Side-chain replacements in a minibinder against a fasciclin domain protein

The starting design was a helical minibinder of 73 residues, lying with its third helix across the surface of a fasciclin domain protein from Acetobacteraceae. All structures and outcomes here were computed, and none came from a binding assay.

Target: MRFGTIAARLTATIGISLAALAGLASNAQAQNRNCVDTLMGLDGGSRFAGVLALTHVAEDIKGAGYFTIFAPTDAAIGAASFLADRIFPMQSGSQRQPDPVLGPAAVNAHILDGRYTSASLKPGETVTTRTRAGNQITVTNQEGKVTITGYGGATATVVRADIPCANGVIHVIDHVLIRDR

Starting design: QPPLDYDPSDPRERGLMADFLRESLSDDPEITASGFLEDAAQAFLQHRRDPRYRARQRDILEAFDRYVERRQQ

Co-folded model of the target and the binder:
């Protein structure tokens, strides 16, 4: 009586649990990617994500709180040619470590504390805030076109907004937010 | 002796850090000619009082303190 009842429940539970665990694992993996892992999965953004992942900034933004990341495309980084080999090395063919001062500075210039979606800024509105690098940026929404002005007046346009991550939001931009020259 | 306590809002302290970085990158004329070194100096000094950041950056902070001491002699 006791063994038959326990064995039947455990067998049924194990069978259901295997299917449920597989389903839960799939759903949890789809819903729980932090911003670093989300960046690593974006097409055309591997250089920025690589520098972020290799600096101590990755541990900072995996911590408590919410973040907004302005992630430049690999094409945007390539257009800023003096930066390509020093700050944002190519992922393929190199295991080069970012400079321990220049790397974090460049990455933190693209990160805000707090979660700011495209809905956070009304059309015609301009906001000034500070990045984790300590510099002020200006974000302008002009008829649905969102632009960011960073160090030295570097200006970027958001080309893909509101990519969600567990602890924030990513906006893909078409220019780096650090000086070209 | 206590560590140097730099103020990120002070242009002189940013200038000292930028000069230190320029010495470290002296064979790269595109980087040394840009304003980015001053921006990077500001970003580094912005976080230098964070205990987690200081622990990760201890060797750089010690090298910078030695650089400042040499400049003051």
């Amino acid at each position: 009586m006791r063994f038959g009842t326990i064995a039947a429940r455990l067998t049924a539970t194990i069978g259901i649990s295997l299917a449920a665990l597989a389903g839960l694992a799939s759903n949890a993996q789809a819903q729980n990617r932090n911003c670093v892992d989300t960046l690593m999965g974006l097409d055309g953004g591997s250089r920025f994500a690589g520098v972020l992942a290799l600096t101590h900034v990755a541990e900072d933004i995996k911590g408590a709180g919410y973040f907004t990341i302005f992630a430049p495309t690999d094409a945007a980084i390539g257009a800023a040619s003096f930066l390509a080999d020093r700050i944002f090395p190519m992922q393929s063919g190199s295991q080069r470590q970012p400079d321990p001062v220049l790397g974090p500075a460049a990455v933190n210039a693209h990160i805000l504390d707090g979660r700011y979606t495209s809905a956070s800024l009304k059309p015609g509105e301009t906001v000034t805030t500070r990045t984790r690098a300590g510099n002020q940026i200006t974000v302008t929404n002009q008829e649905g076109k969102v632009t960011i002005t960073g160090y030295g007046g570097a200006t970027a346009t958001v080309v893909r907004a509101d990519i969600p991550c567990a602890n924030g939001v990513i906006h893909v931009i078409d220019h780096v937010l650090i000086r070209d020259r | 002796q206590p560590p140097l306590d730099y103020d990120p809002s002070d242009p002189r302290e940013r200038g000292l850090m930028a000069d230190f970085l320029r010495e470290s990158l002296s064979d790269d004329p595109e980087i040394t000619a840009s304003g980015f070194l001053e921006d990077a100096a500001q970003a580094f000094l912005q976080h230098r009082r964070d205990p987690r950041y200081r622990a990760r950056q201890r060797d750089i902070l010690e090298a910078f303190d030695r650089y400042v001491e040499r400049r003051q002699q």

The binder's F36 sat among the target's I87, L102, A106 and I178, while binder residues L21, L25, F44 and I60 covered the target's P100, V101 and L102. Around this hydrophobic center, the binder's D28 paired with target R86, its D39 with target R179, and its R56 with target E59 and D60. Each mutant was compared with the template, meaning the best design up to that point.

The first mutant combined F36W and A40F, both in helix 3, and the template was predicted to be by far the better binder. W36 kept the old contacts and reached further, to the target's L83, A105, Y151 and R179, while F40 rested on target A105. But the pose shifted, and the binder's Q42 lost its hydrogen bond to target G134. The added bulk probably pushed the helix out of place.

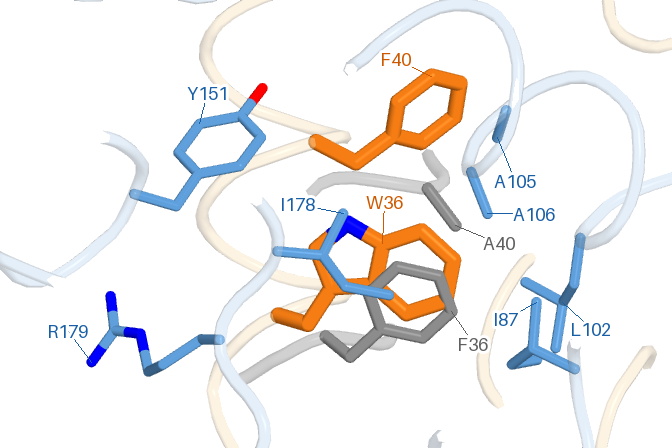
F36W and A40F near target I87, L102, A105 and Y151, with old side chains gray, new ones orange and target residues blue. These views use one predicted model apiece and draw its polar contacts as dashes; the text counts only contacts that most of the models share.

With S34Y and A40I installed, the design was computed to bind far worse. Binder S34 had only grazed target F82 and R181, and A40 had grazed target V101, L102 and A105. The mutant could not be placed reliably, so crowding at these small residues is only a guess.

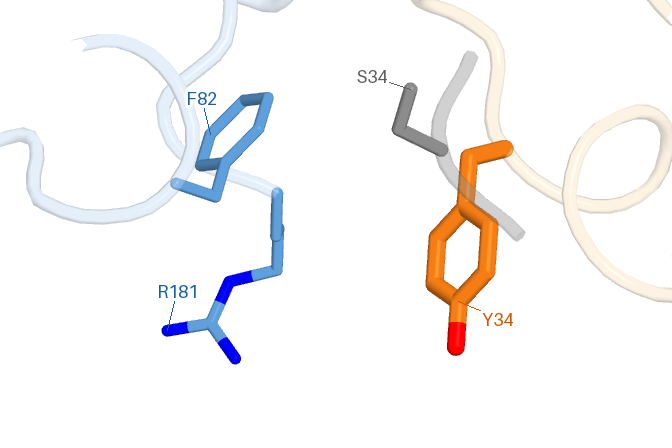
S34Y, overlaid on the template's pose, with target F82 and R181.

L4I with L25F was a probable improvement. Loop position 4 made no lasting contact either way. In helix 1, F25 kept leucine's contact with target L102 and extended to target D99, so the ring's broader surface is the likelier cause. This became the template.

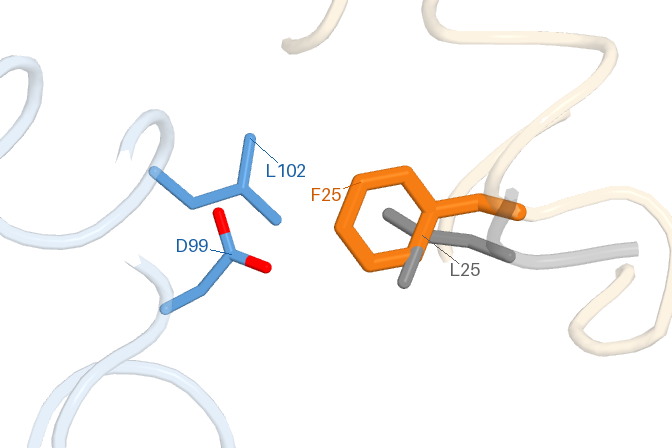
L25F with target D99 and L102.

After F25G and Y53F, the binder was expected to hold on far more loosely. Glycine gave up the contacts with target D99 and L102, and it also tends to destabilize helices. The binder adopted a different pose, in which F53 in helix 4 had none of tyrosine's contacts with target H56 and D60.

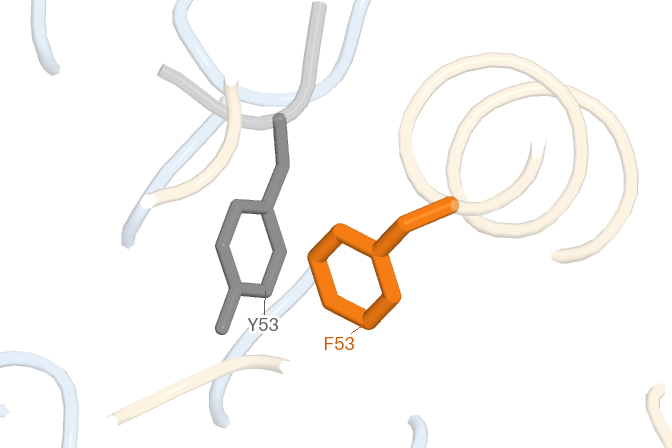
Y53F, with the old binder overlaid on the new pose and no target residue close enough to draw.

Y53F was then paired with E13A, and this time the mutant was the better predicted binder, pointing to F25G as the earlier problem. F53 stayed against target H56 without the hydrogen bond to target D60, and binder R52 moved away from the like-charged target R132. Position 13 was outside the interface, though alanine may have steadied helix 1. Both replacements were carried forward.

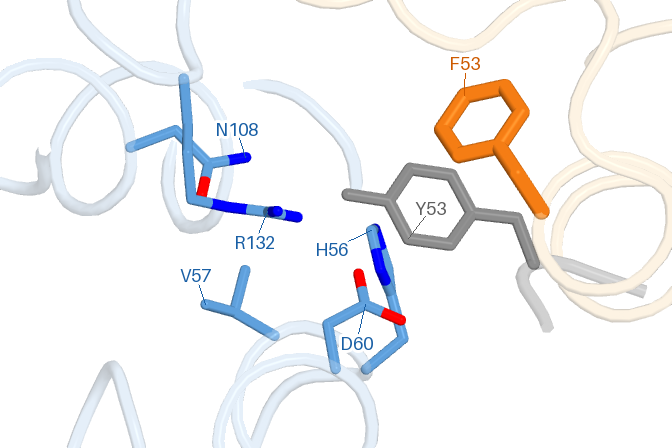
Y53F with target H56, D60 and R132.

Installing M17A, I31L and D50N gave a superior binder in the model, and a new template. Position 17 had no steady contact before or after. In helix 2, L31 touched target L102 where isoleucine had touched target R86. Loop residue D50 had sat near the target's equally negative D60, and N50 hydrogen-bonded to it instead. Removing that repulsion plausibly helped, but it was not tested alone.

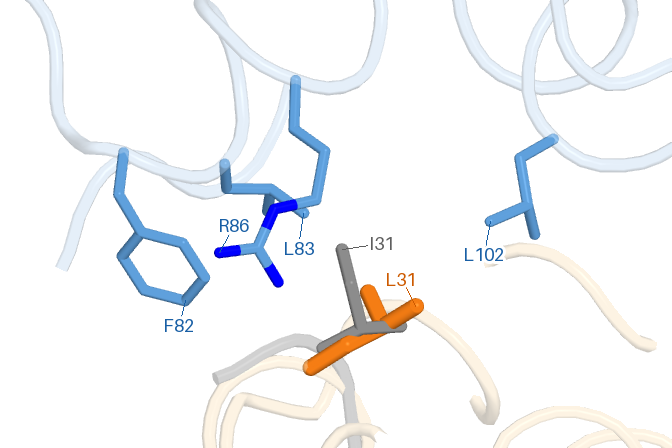
I31L with target F82, L83, R86 and L102.

E30A with F36L was a probable impairment. A30 lost the salt bridge to target R86 and only brushed target F82. F36 had filled the hollow lined by target L83, I87, L102, A106 and I178, whereas leucine reached just L83. Either loss could account for the result.

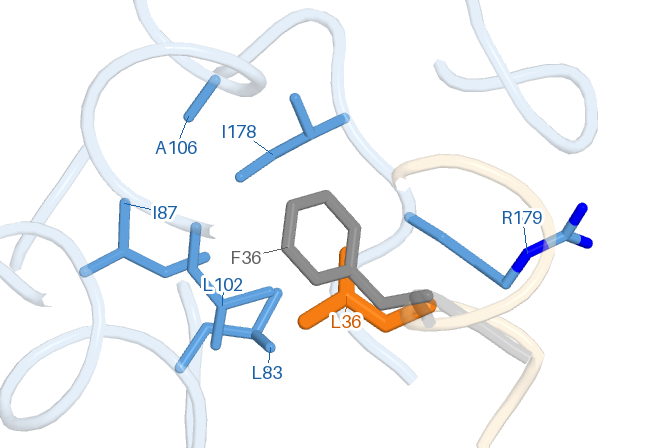
F36L with target L83, I87, L102, A106 and I178.

After H47R, F53L and D59A, the modelled hold was much looser. At the end of helix 3, R47 hydrogen-bonded to target H56 but gave up histidine's contacts with target P104 and N108. L53 lost touch with target H56, suggesting that a ring suited that spot better. Binder position 59 stayed clear of the target.

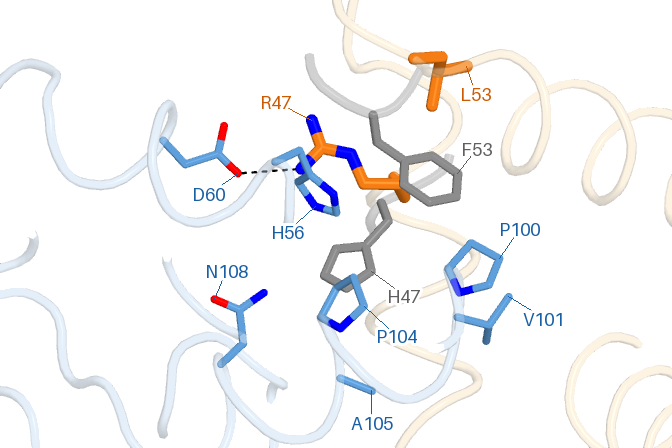
H47R and F53L with target H56, P104 and N108.

Between the template and the F36I, F44Y, Q57V mutant, the prediction strongly favored the template. Y44 still met target V101, and V57 still met target P100. I36, however, retained only target I87, so an underfilled hollow again looked a likely cause.

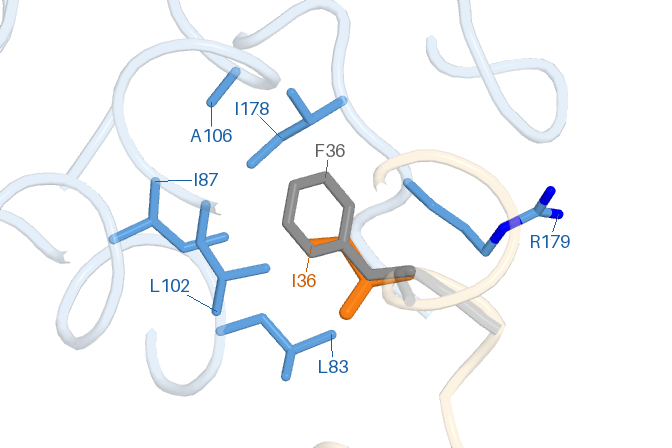
F36I with target L83, I87, L102, A106 and I178.

With L21E, F25V and L31Q, the binder was predicted to be far inferior, and no dependable pose emerged. The original side chains had lain by target V101, D99 and L102. Shrinking the ring while bringing charged and polar groups to a mostly greasy patch probably undermined it.

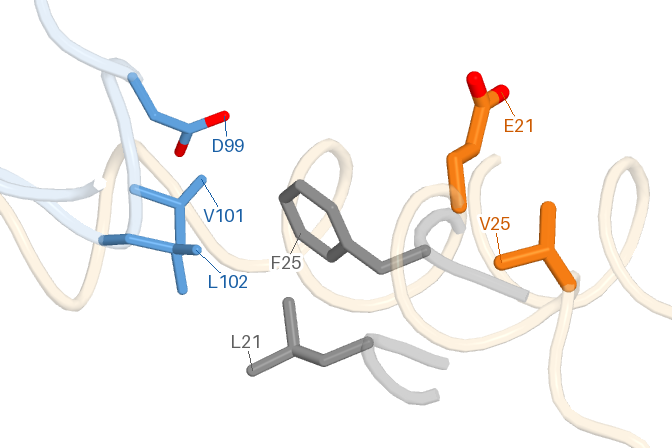
F25V and L21E, overlaid on the template's pose, with target D99, V101 and L102.

F25W, L31G and F44M together were a probable large impairment, also without a trustworthy pose. Binder F25 and L31 had shared target L102, and F44 had covered target V101. Tryptophan may have been too large, or glycine too flexible, but the effects could not be separated.

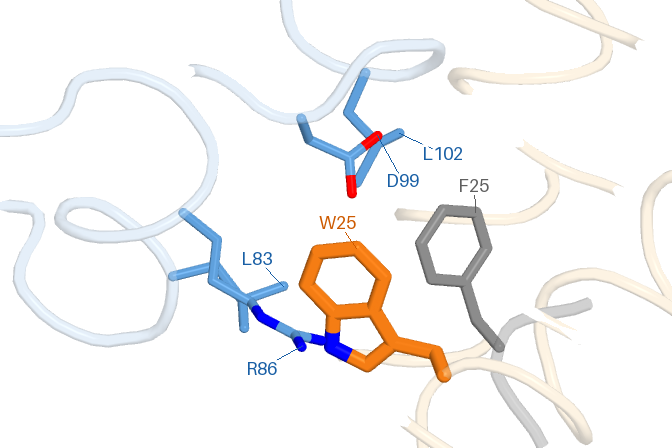
F25W with target L83, R86, D99 and L102.

After H47D alone, the binder was expected to hold on more tightly, and this became the template. Histidine had leaned on target H56 and P104 and hydrogen-bonded to target N108. Aspartate hydrogen-bonded to target H56, and binder F53 gained contact with target V101. Since R47 had also bonded to H56, the advantage may have come from aspartate's shorter length or negative charge.

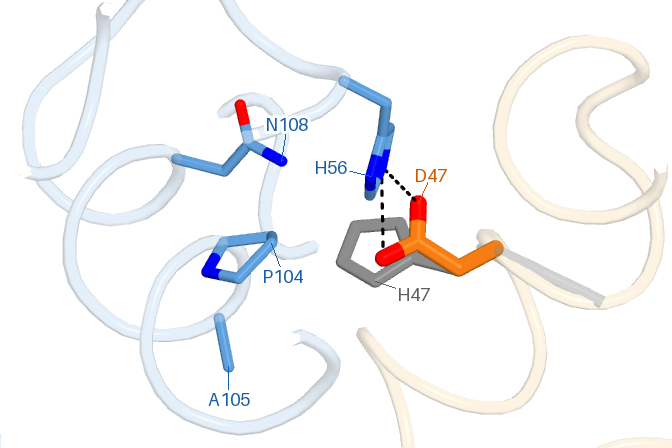
H47D with target H56, P104 and N108.

Against the D39P, F44M mutant, the template was computed to be much the better binder. P39 still touched target Y151, but lost both the backbone hydrogen bond to it and the salt bridge to target R179. Proline has neither a backbone NH nor a charge, which makes it the likelier culprit, as M44 still reached target V101.

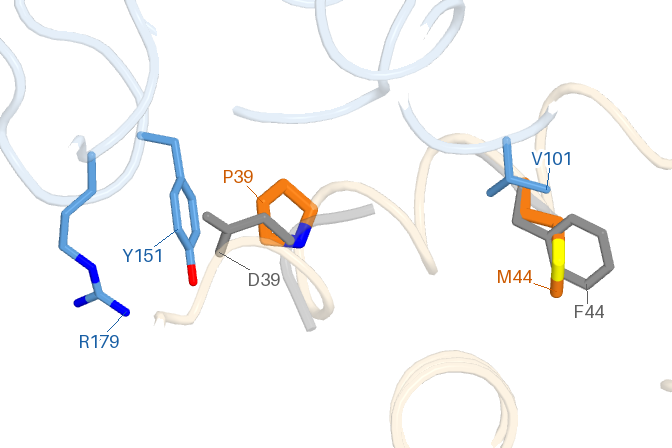
D39P and F44M with target V101, Y151 and R179.

With F25R, L31T and L37T installed, predicted binding was far poorer and the placement uncertain. Binder F25 and L37 had both rested on target L102, with L31 just at its edge. Making this cluster polar probably took away the hydrophobic cover for that leucine.

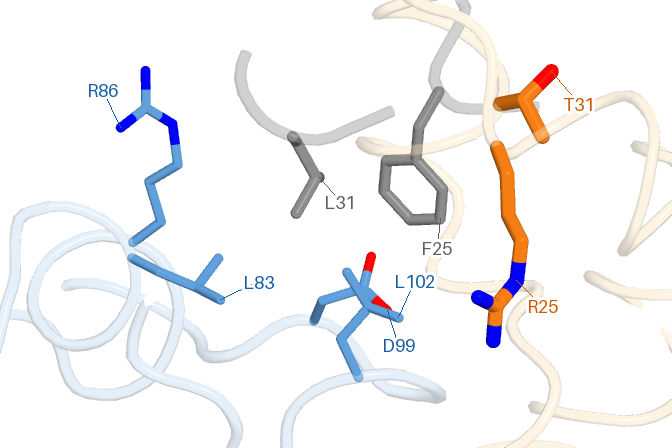
F25R and L31T, overlaid on the template's pose, with target L83, R86, D99 and L102.

L37Y with R56L was a probable major setback. Y37 kept the contact with target L102, but in helix 4, L56 scarcely reached target H56 and could not replace arginine's salt bridge to target E59. The bridge from binder E30 to target R86 also went, perhaps because tyrosine disturbed the nearby packing.

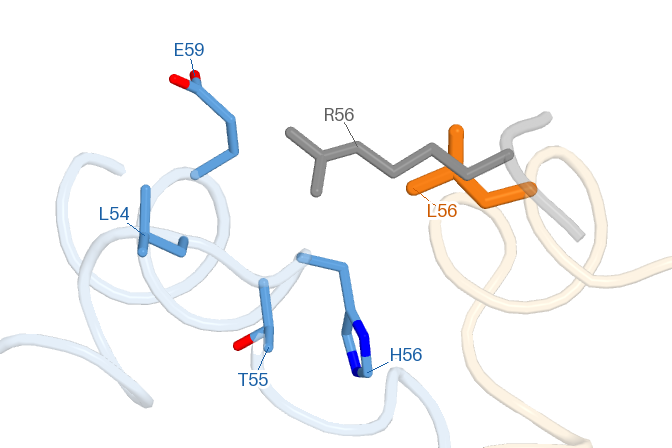
R56L with target L54, T55, H56 and E59.

After L37Y and F44I, the binder was expected to hold on far more weakly. These helix 3 positions had covered target L102 and V101 respectively. The mutant had no reliable pose, so contacts could not explain the result, though both mutants carrying Y37 fared badly.

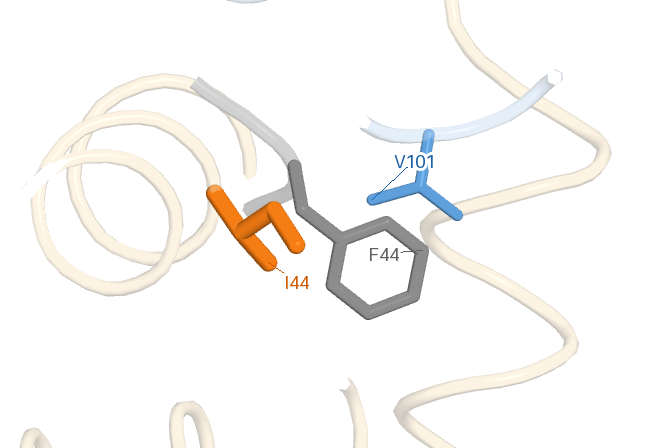
F44I with target V101.

The best design overall was the H47D template, which also carried L4I, E13A, M17A, L25F, I31L, D50N and Y53F. It was predicted to bind far better than the start, with a confidently modelled interface.

Final design: QPPIDYDPSDPRARGLAADFLRESFSDDPELTASGFLEDAAQAFLQDRRNPRFRARQRDILEAFDRYVERRQQ

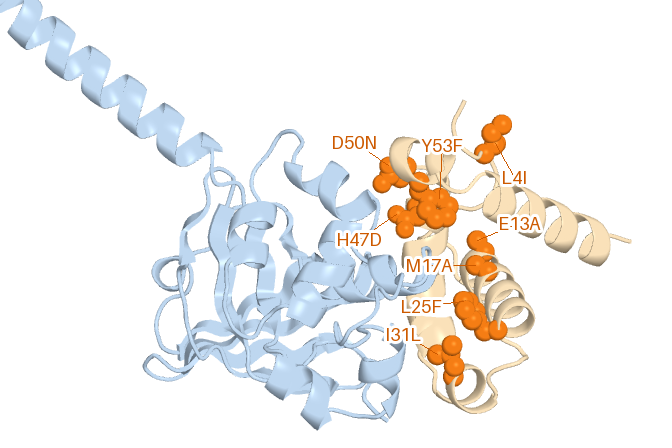
The final complex, with the target pale blue, the binder pale orange and side chains that differ from the start as orange spheres.

For this target, the predictions favor a closely fitted hydrophobic center: binder F36 in the hollow by target I87 and I178, F25 and L37 on target L102, and F44 and F53 on target V101. At the rim they favor acidic residues at binder positions 28 and 30 for target R86, at 39 for target R179, and at 47 for target H56. Facing the target's acidic E59 and D60, they favor neutral N50 and basic R52 and R56 on the binder.

The predictions disfavor resizing binder F25 or F36, adding bulk at 37 or 40, putting polar residues or glycine around target L102, and removing the rim's salt bridges. Only H47D was tested alone, so these preferences were largely inferred from combined replacements.